Fitting a minibinder to the sheet face of ribosomal protein bS6

An exposed beta sheet poses a mixed chemical problem, because a binder must cover nonpolar side chains while accommodating the charged groups beside them. The site on small ribosomal subunit protein bS6, from an unclassified Nitrospirota bacterium, was of this kind. Leucines, valines and aromatic rings shared its strands with glutamate, lysine and arginine, and loops added further surface.

Target sequence: MPQLYESLFILRPSLADEDIPKMLDKVKATVERAGGTVEHLSNWGKRKLAYEIKQEKKGIYVQLNYRGNGAVVAELERLFRLDDAALKYLTVKVEDNKLPPAATEHAKEPEHGGVQ

Starting minibinder of 81 residues: GKIFQLPLNDDYAAVIKYDEEKKYLRLYIFNKDSDSEVSAYNFYIPNGLKSASFDKKTRILTFTDSKGKEYTFKVELDDDQ

In silico complex, binder last:
Amino acid sequence: MPQLYESLFILRPSLADEDIPKMLDKVKATVERAGGTVEHLSNWGKRKLAYEIKQEKKGIYVQLNYRGNGAVVAELERLFRLDDAALKYLTVKVEDNKLPPAATEHAKEPEHGGVQ
Amino acid sequence: GKIFQLPLNDDYAAVIKYDEEKKYLRLYIFNKDSDSEVSAYNFYIPNGLKSASFDKKTRILTFTDSKGKEYTFKVELDDDQ
């Protein structure tokens, strides 16, 4: 089964509304052309950044989940590196069935019943 | 859903993303100056995410759900090596 990847990329906040879907289509087409399969894309919208990136204090966060190999990732990251609209990109491998750490890892509920 | 950044220190930041439908929190920890140094983690937070904070002294991330339950995660950064 091809490896599941997740890329999170941040686009310039000044991108026109009509240009955002064009960029997303280009991203999906790049994955497909490189032999990968897009499984999910989410546009999370404009958000504040914790630090300035290329003089921007906000960015448009987009999540992409896809299957492929290292060549697919390389082509996608090359697109992000060359496109001036991309402020930052992150790609990680995602393990299909890796459970999160238990919710009880040092996690405690507040005292039950509130502060009555 | 919610997505936001948290600074961790001079070199590292986190992105926290919460999926309201799947009830998963995804945590990315990345180097600010690297396009390839990144780690990702998943957490089940069934009651929704209210907030998150990072204690720079202990290096503990705390996620608080909508019912006030806290979940903690110890962050390991390569800057300590």

Every structure here was computed, and every verdict on binding was drawn from those models without any measurement. In the starting model, binder Ile3, Val15, Phe30 and Val38 lay against a surface that included target Leu8, Trp44, Tyr51 and Leu90. A script made each round's changes to the parent sequence, meaning the best design up to that point. All changes refer to binder positions.

Round 1 tested Q5W. Binder Gln5, in the first strand, hydrogen bonded to target Tyr61 and to the backbone of target Ala50. Predicted binding was weaker, and the change was dropped. The variant could not be placed reliably on the target, perhaps because a large, rigid indole did not fit the space occupied by a flexible chain.

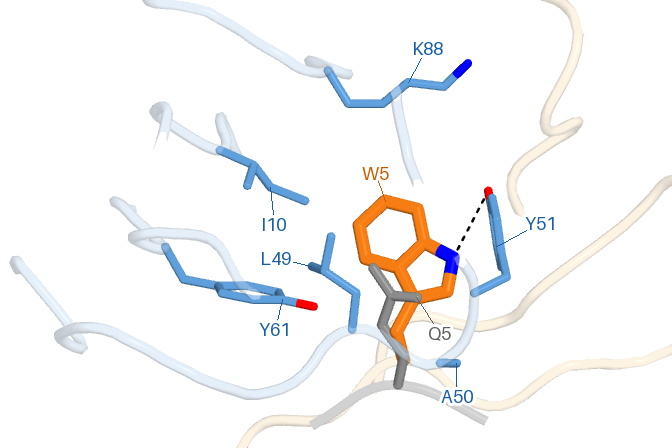
Q5W near target Ala50, Tyr51 and Tyr61, with the old side chain in gray, the new one in orange and target residues in blue. Dashes in these pictures mark polar contacts in a single prediction; a bond that most other predictions lack is treated as absent in the text.

In round 2, Y28V replaced a third-strand tyrosine that hydrogen bonded to target Glu6 and lay against target Leu8 and Leu90. The variant came out behind in the prediction and was set aside. Its binding geometry was uncertain, but valine probably lacked the reach to cover the leucines, and it had no hydroxyl for the glutamate.

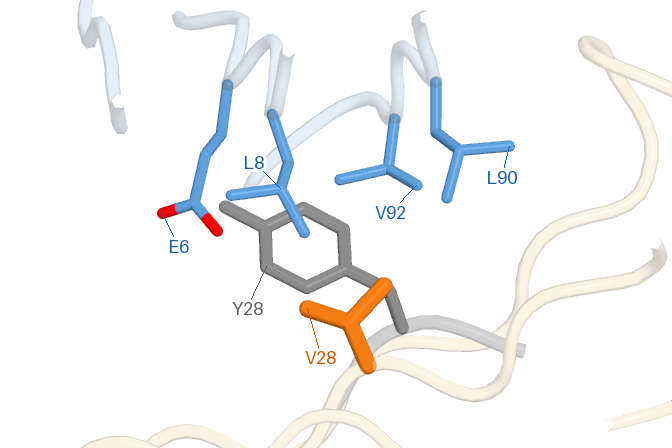
Y28V with target Glu6, Leu8, Leu90 and Val92.

Round 3 introduced S34P in a binder loop, where the serine made a backbone hydrogen bond with target Lys88. The change was expected to hurt, so serine stayed. No dependable arrangement of the complex emerged. Proline restricts backbone angles and may have forced the loop into an unsuitable shape.

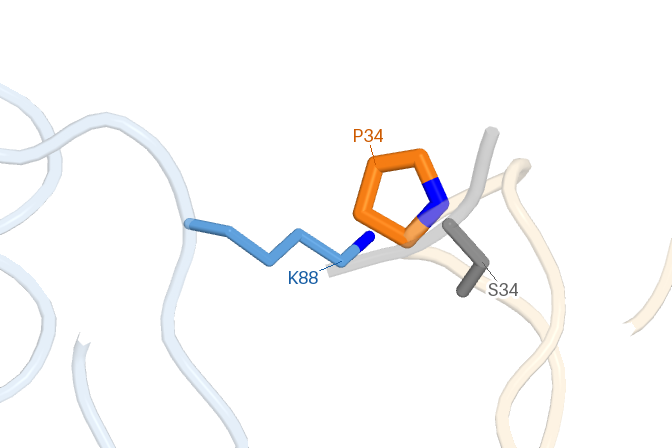
S34P beside target Lys88, with the variant laid onto the parent's pose.

Round 4 tried N42T in the fourth strand, where the asparagine rested on target Pro100. Predicted binding was essentially unchanged, and the parent sequence stood. Threonine kept that contact, and binder Tyr24 also met the proline. Either small polar side chain seemed adequate here.

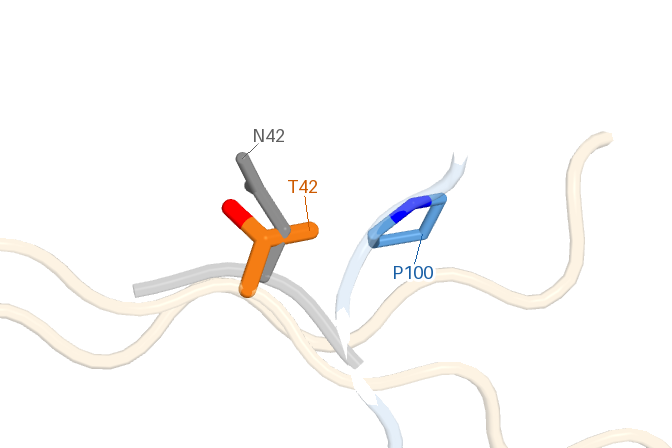
N42T next to target Pro100.

In round 5, K17R exchanged one positive residue for another in the second strand. The lysine formed a salt bridge with target Glu6, touched target Trp44 and Gln63, and hydrogen bonded to the latter. The change was predicted to stabilize the complex and entered the parent sequence. Arginine kept the salt bridge and both packing partners but lost the hydrogen bond, while binder Phe43 gained contact with target Ala103. The broad, flat guanidinium group may have suited a position bordered by a carboxylate and an aromatic ring.

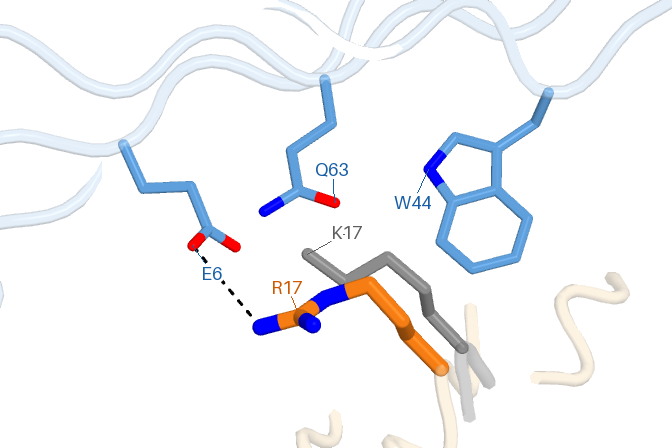
K17R among target Glu6, Trp44 and Gln63.

Round 6, Y44F, removed the hydroxyl from a fourth-strand tyrosine that only grazed target Pro100. The two designs were about level by the score, and tyrosine was retained. Phenylalanine brushed target Pro100, Pro101 and Ala102, suggesting a peripheral position where the hydroxyl mattered little.

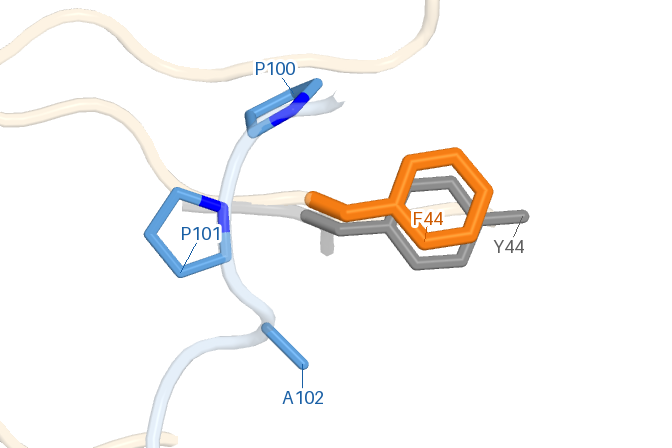
Y44F alongside target Pro100, Pro101 and Ala102.

Round 7 applied D33L to a loop aspartate in marginal contact with target Lys88. The prediction hardly moved, and the change was not kept. Leucine was just as loosely engaged, so its nonpolar surface apparently found little to cover. Elsewhere, binder Ile3 picked up contact with target Arg47.

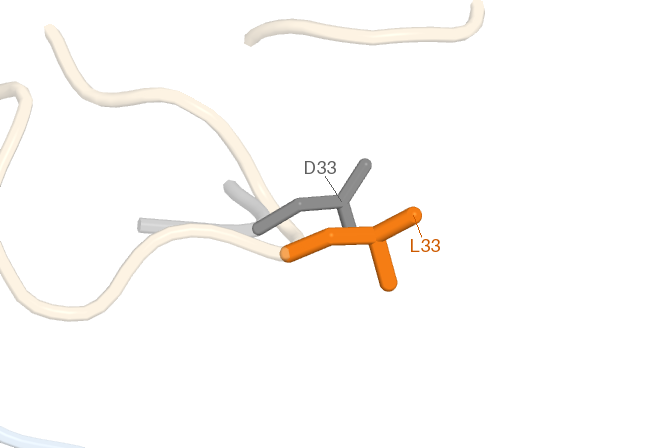
D33L, with no target residue near enough to be drawn.

Round 8 combined two changes, G1I/F43Y. The binder's terminal glycine lay at the fringe of target Trp44, and its fourth-strand Phe43 sat against target Ala103. Together the changes were expected neither to help nor to hurt, and both were left behind. Binder Ile1 settled on target Trp44 and binder Ile3 met target Arg47, but the new tyrosine left the alanine and only skimmed target Pro100. A gain may have offset a loss, although neither change was tested alone.

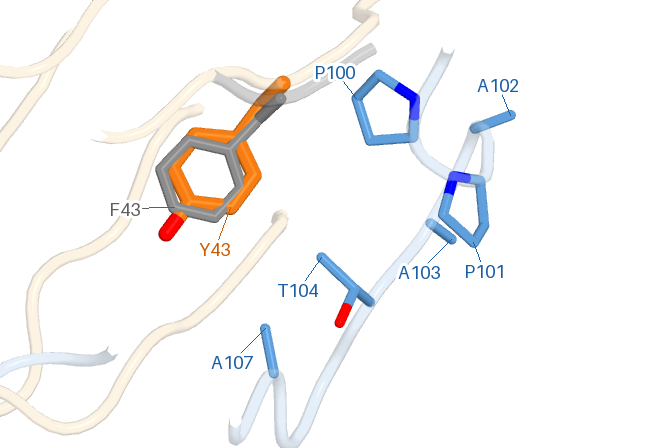
F43Y near target Pro100, Ala103 and Thr104.

In round 9, P7V altered a first-strand proline that contacted target Ala50. Predicted binding was stronger, and the variant became the parent sequence. Valine reached both target Ala50 and Tyr51. The added nonpolar contact with the ring was a plausible cause.

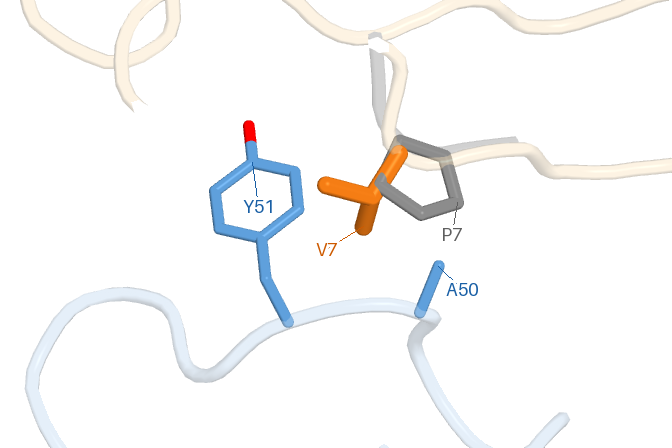
P7V with target Ala50 and Tyr51.

Round 10 tested Y44L, at a stage when the binder tyrosine made only glancing contact with target Pro100 and Pro101. The result was a near tie in the prediction, so the parent sequence remained. Leucine lay against target Pro100, and its backbone hydrogen bonded to that of target Pro101. These closer contacts brought no evident benefit.

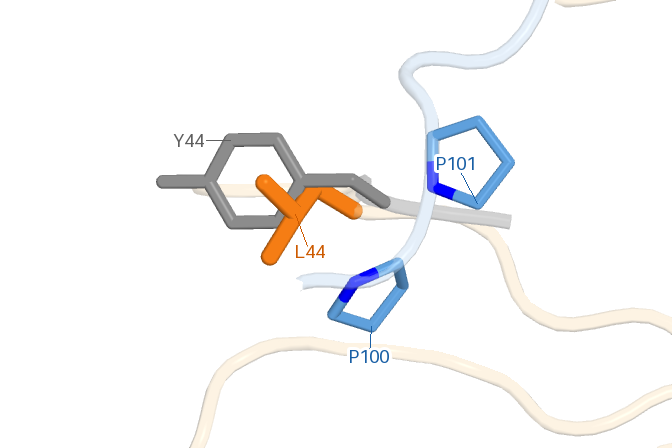
Y44L beside target Pro100 and Pro101.

Round 11 made the change Y28L. In the current parent, binder Tyr28 hydrogen bonded to target Glu6 and covered target Leu8 and Val92. The variant was far inferior by the score and was discarded. It had no trustworthy docked position, which suggested that a sizeable nonpolar side chain was not enough here.

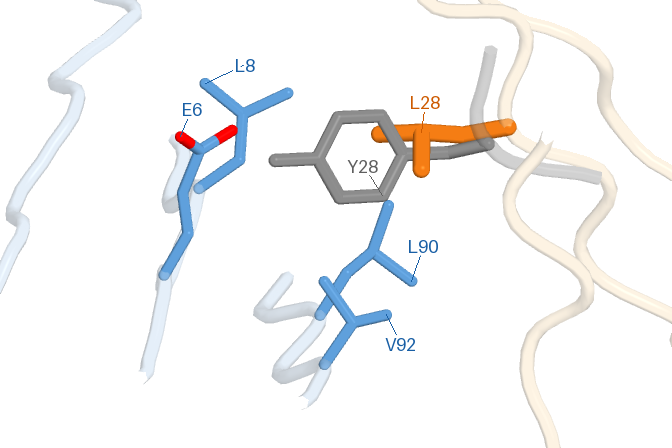
Y28L laid onto the parent's pose, with target Glu6, Leu8, Leu90 and Val92.

Round 12, Y28Q, put an amide in place of the same tyrosine, with its bond to target Glu6 and its nonpolar contacts. Predicted binding was much weaker, and tyrosine again stayed. The model gave no reliable placement. Glutamine can donate hydrogen bonds but has no ring, so the valine, leucine and glutamine results together implied a need for tyrosine's aromatic shape, possibly along with its hydroxyl.

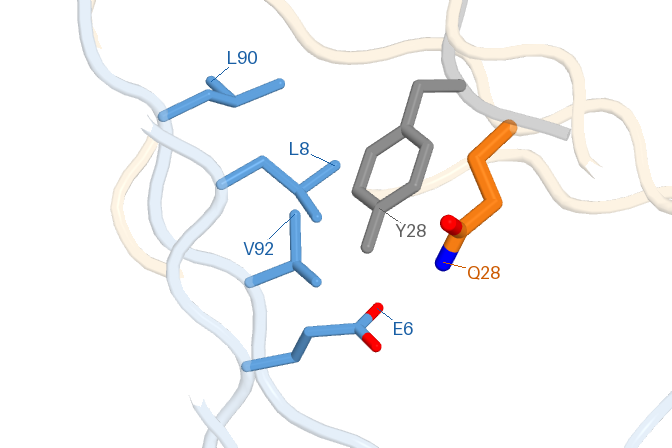
Y28Q amid target Glu6, Leu8, Leu90 and Val92.

In round 13, S34D replaced the loop serine that made a backbone hydrogen bond with target Lys88. The variant came out ahead in the prediction and was carried forward. The binder shifted on the target, leaving aspartate only lightly in touch with the lysine. Binder Gln5 lost contact with target Leu49, and binder Asp35 lost its hydrogen bond to target Tyr89. These contacts did not explain the gain, though a negative charge near the lysine may have contributed.

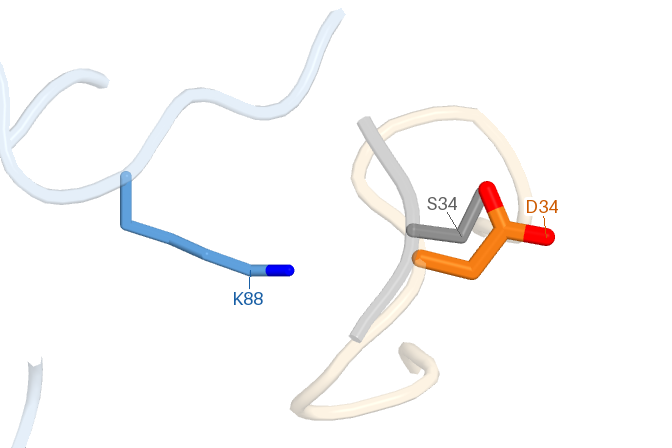
S34D near target Lys88.

Round 14 examined R26N in the third strand. The arginine formed a salt bridge with target Glu6 and also lay against target Val94. The change was predicted to destabilize the complex greatly and was rejected. Asparagine scarcely reached the glutamate, and the likely cost was the loss of both charge pairing and side-chain length.

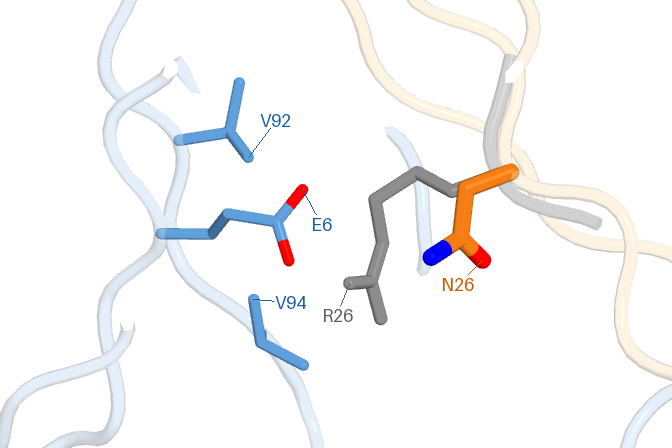
R26N with target Glu6, Val92 and Val94.

Round 15 brought Q5M/Y44L. Binder Gln5 then hydrogen bonded to target Tyr61 and the backbone of target Lys48 and Ala50, while binder Tyr44 rested on target Pro100 and shared a backbone hydrogen bond with target Pro101. The pair was superior by the score, and both changes joined the parent sequence. Methionine lay against target Ala50 and Tyr51, whereas leucine only brushed target Pro100. Binder Ile3 gained contact with target Leu8, and binder Asp35 recovered its bond to target Tyr89. A flexible nonpolar chain may have fitted where tryptophan had not. The earlier neutral result for Y44L pointed toward methionine, but it came from a different parent, so the credit belonged to the pair.

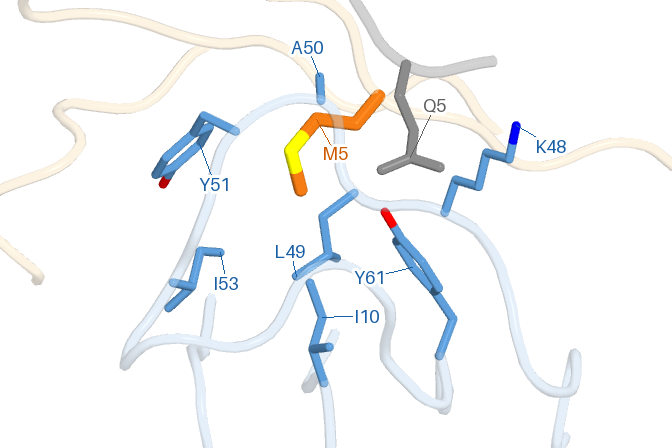
Q5M near target Lys48, Ala50, Tyr51 and Tyr61.

Round 16, V7P, put proline back in place of the valine that touched target Ala50 and Tyr51. Predicted binding stayed about the same, and valine was kept. Proline touched only the alanine, binder Met5 added contacts with target Leu49 and Tyr61, and binder Ile3 lost target Leu8. Valine's earlier advantage may have faded because methionine now also covered target Tyr51.

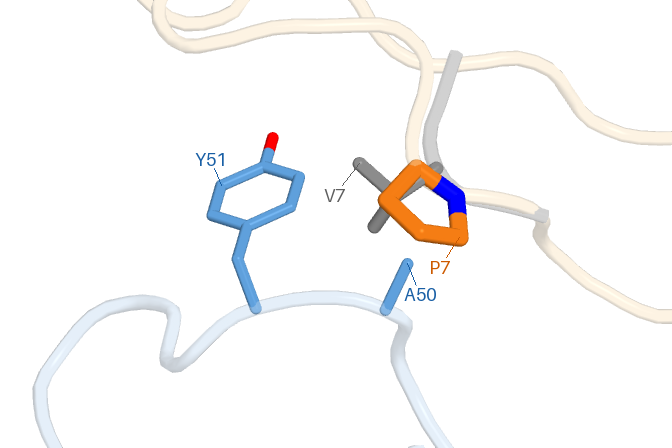
V7P beside target Ala50 and Tyr51.

Round 17 tested Y24T/K69N, in the binder's third and seventh strands, where neither residue had a persistent partner on the target. The pair made no appreciable difference to the prediction and was not adopted. Neither replacement engaged the target steadily, consistent with both positions lying outside the working interface.

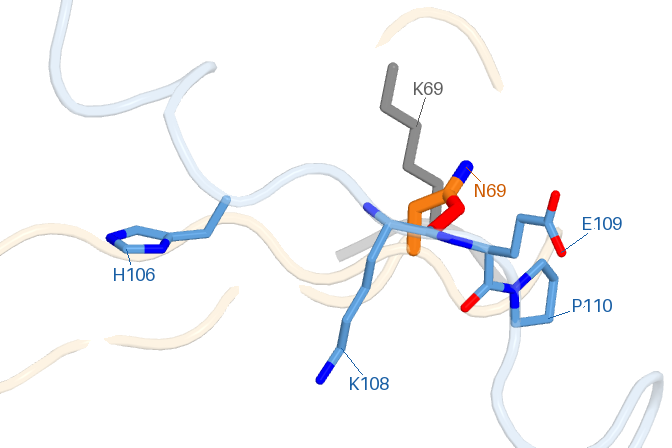
K69N with target His106, Lys108, Glu109 and Pro110.

The best design overall was the parent sequence established in round 15, carrying Q5M/P7V/K17R/S34D/Y44L. Its predicted binding was far stronger than that of the starting design, and its interface was modelled with confidence.

Final sequence: GKIFMLVLNDDYAAVIRYDEEKKYLRLYIFNKDDDSEVSAYNFLIPNGLKSASFDKKTRILTFTDSKGKEYTFKVELDDDQ

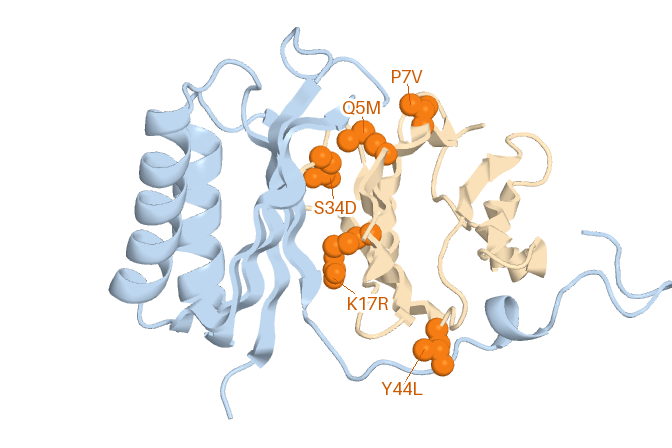
The whole final complex, with the target in pale blue, the binder in pale orange and side chains that differ from the start as orange spheres.

For this target, the predictions favored a binder that surrounded target Glu6 with long positive side chains and a hydrogen bond donor. Binder Arg17 and Arg26 supplied the salt bridges, while binder Tyr28 bonded to the glutamate and covered target Leu8, Leu90 and Val92. The surrounding nonpolar contact came from binder Ile3, Ala13, Val15, Phe30, Val38 and Ala40, although none of these was varied.

Near target Ala50 and Tyr51, the models favored moderate nonpolar side chains, with methionine at binder position 5 and valine or, once methionine was present, proline at position 7. Near target Lys88 and Tyr89, they favored aspartate at binder position 34, in a loop held by backbone hydrogen bonds and by binder Asp35. Binder positions 24, 33, 42, 44 and 69 appeared tolerant of the replacements tried. The changes to avoid, by the same predictions, were tryptophan at position 5, proline at position 34, a short neutral residue at position 26, and an aliphatic or amide side chain in place of binder Tyr28.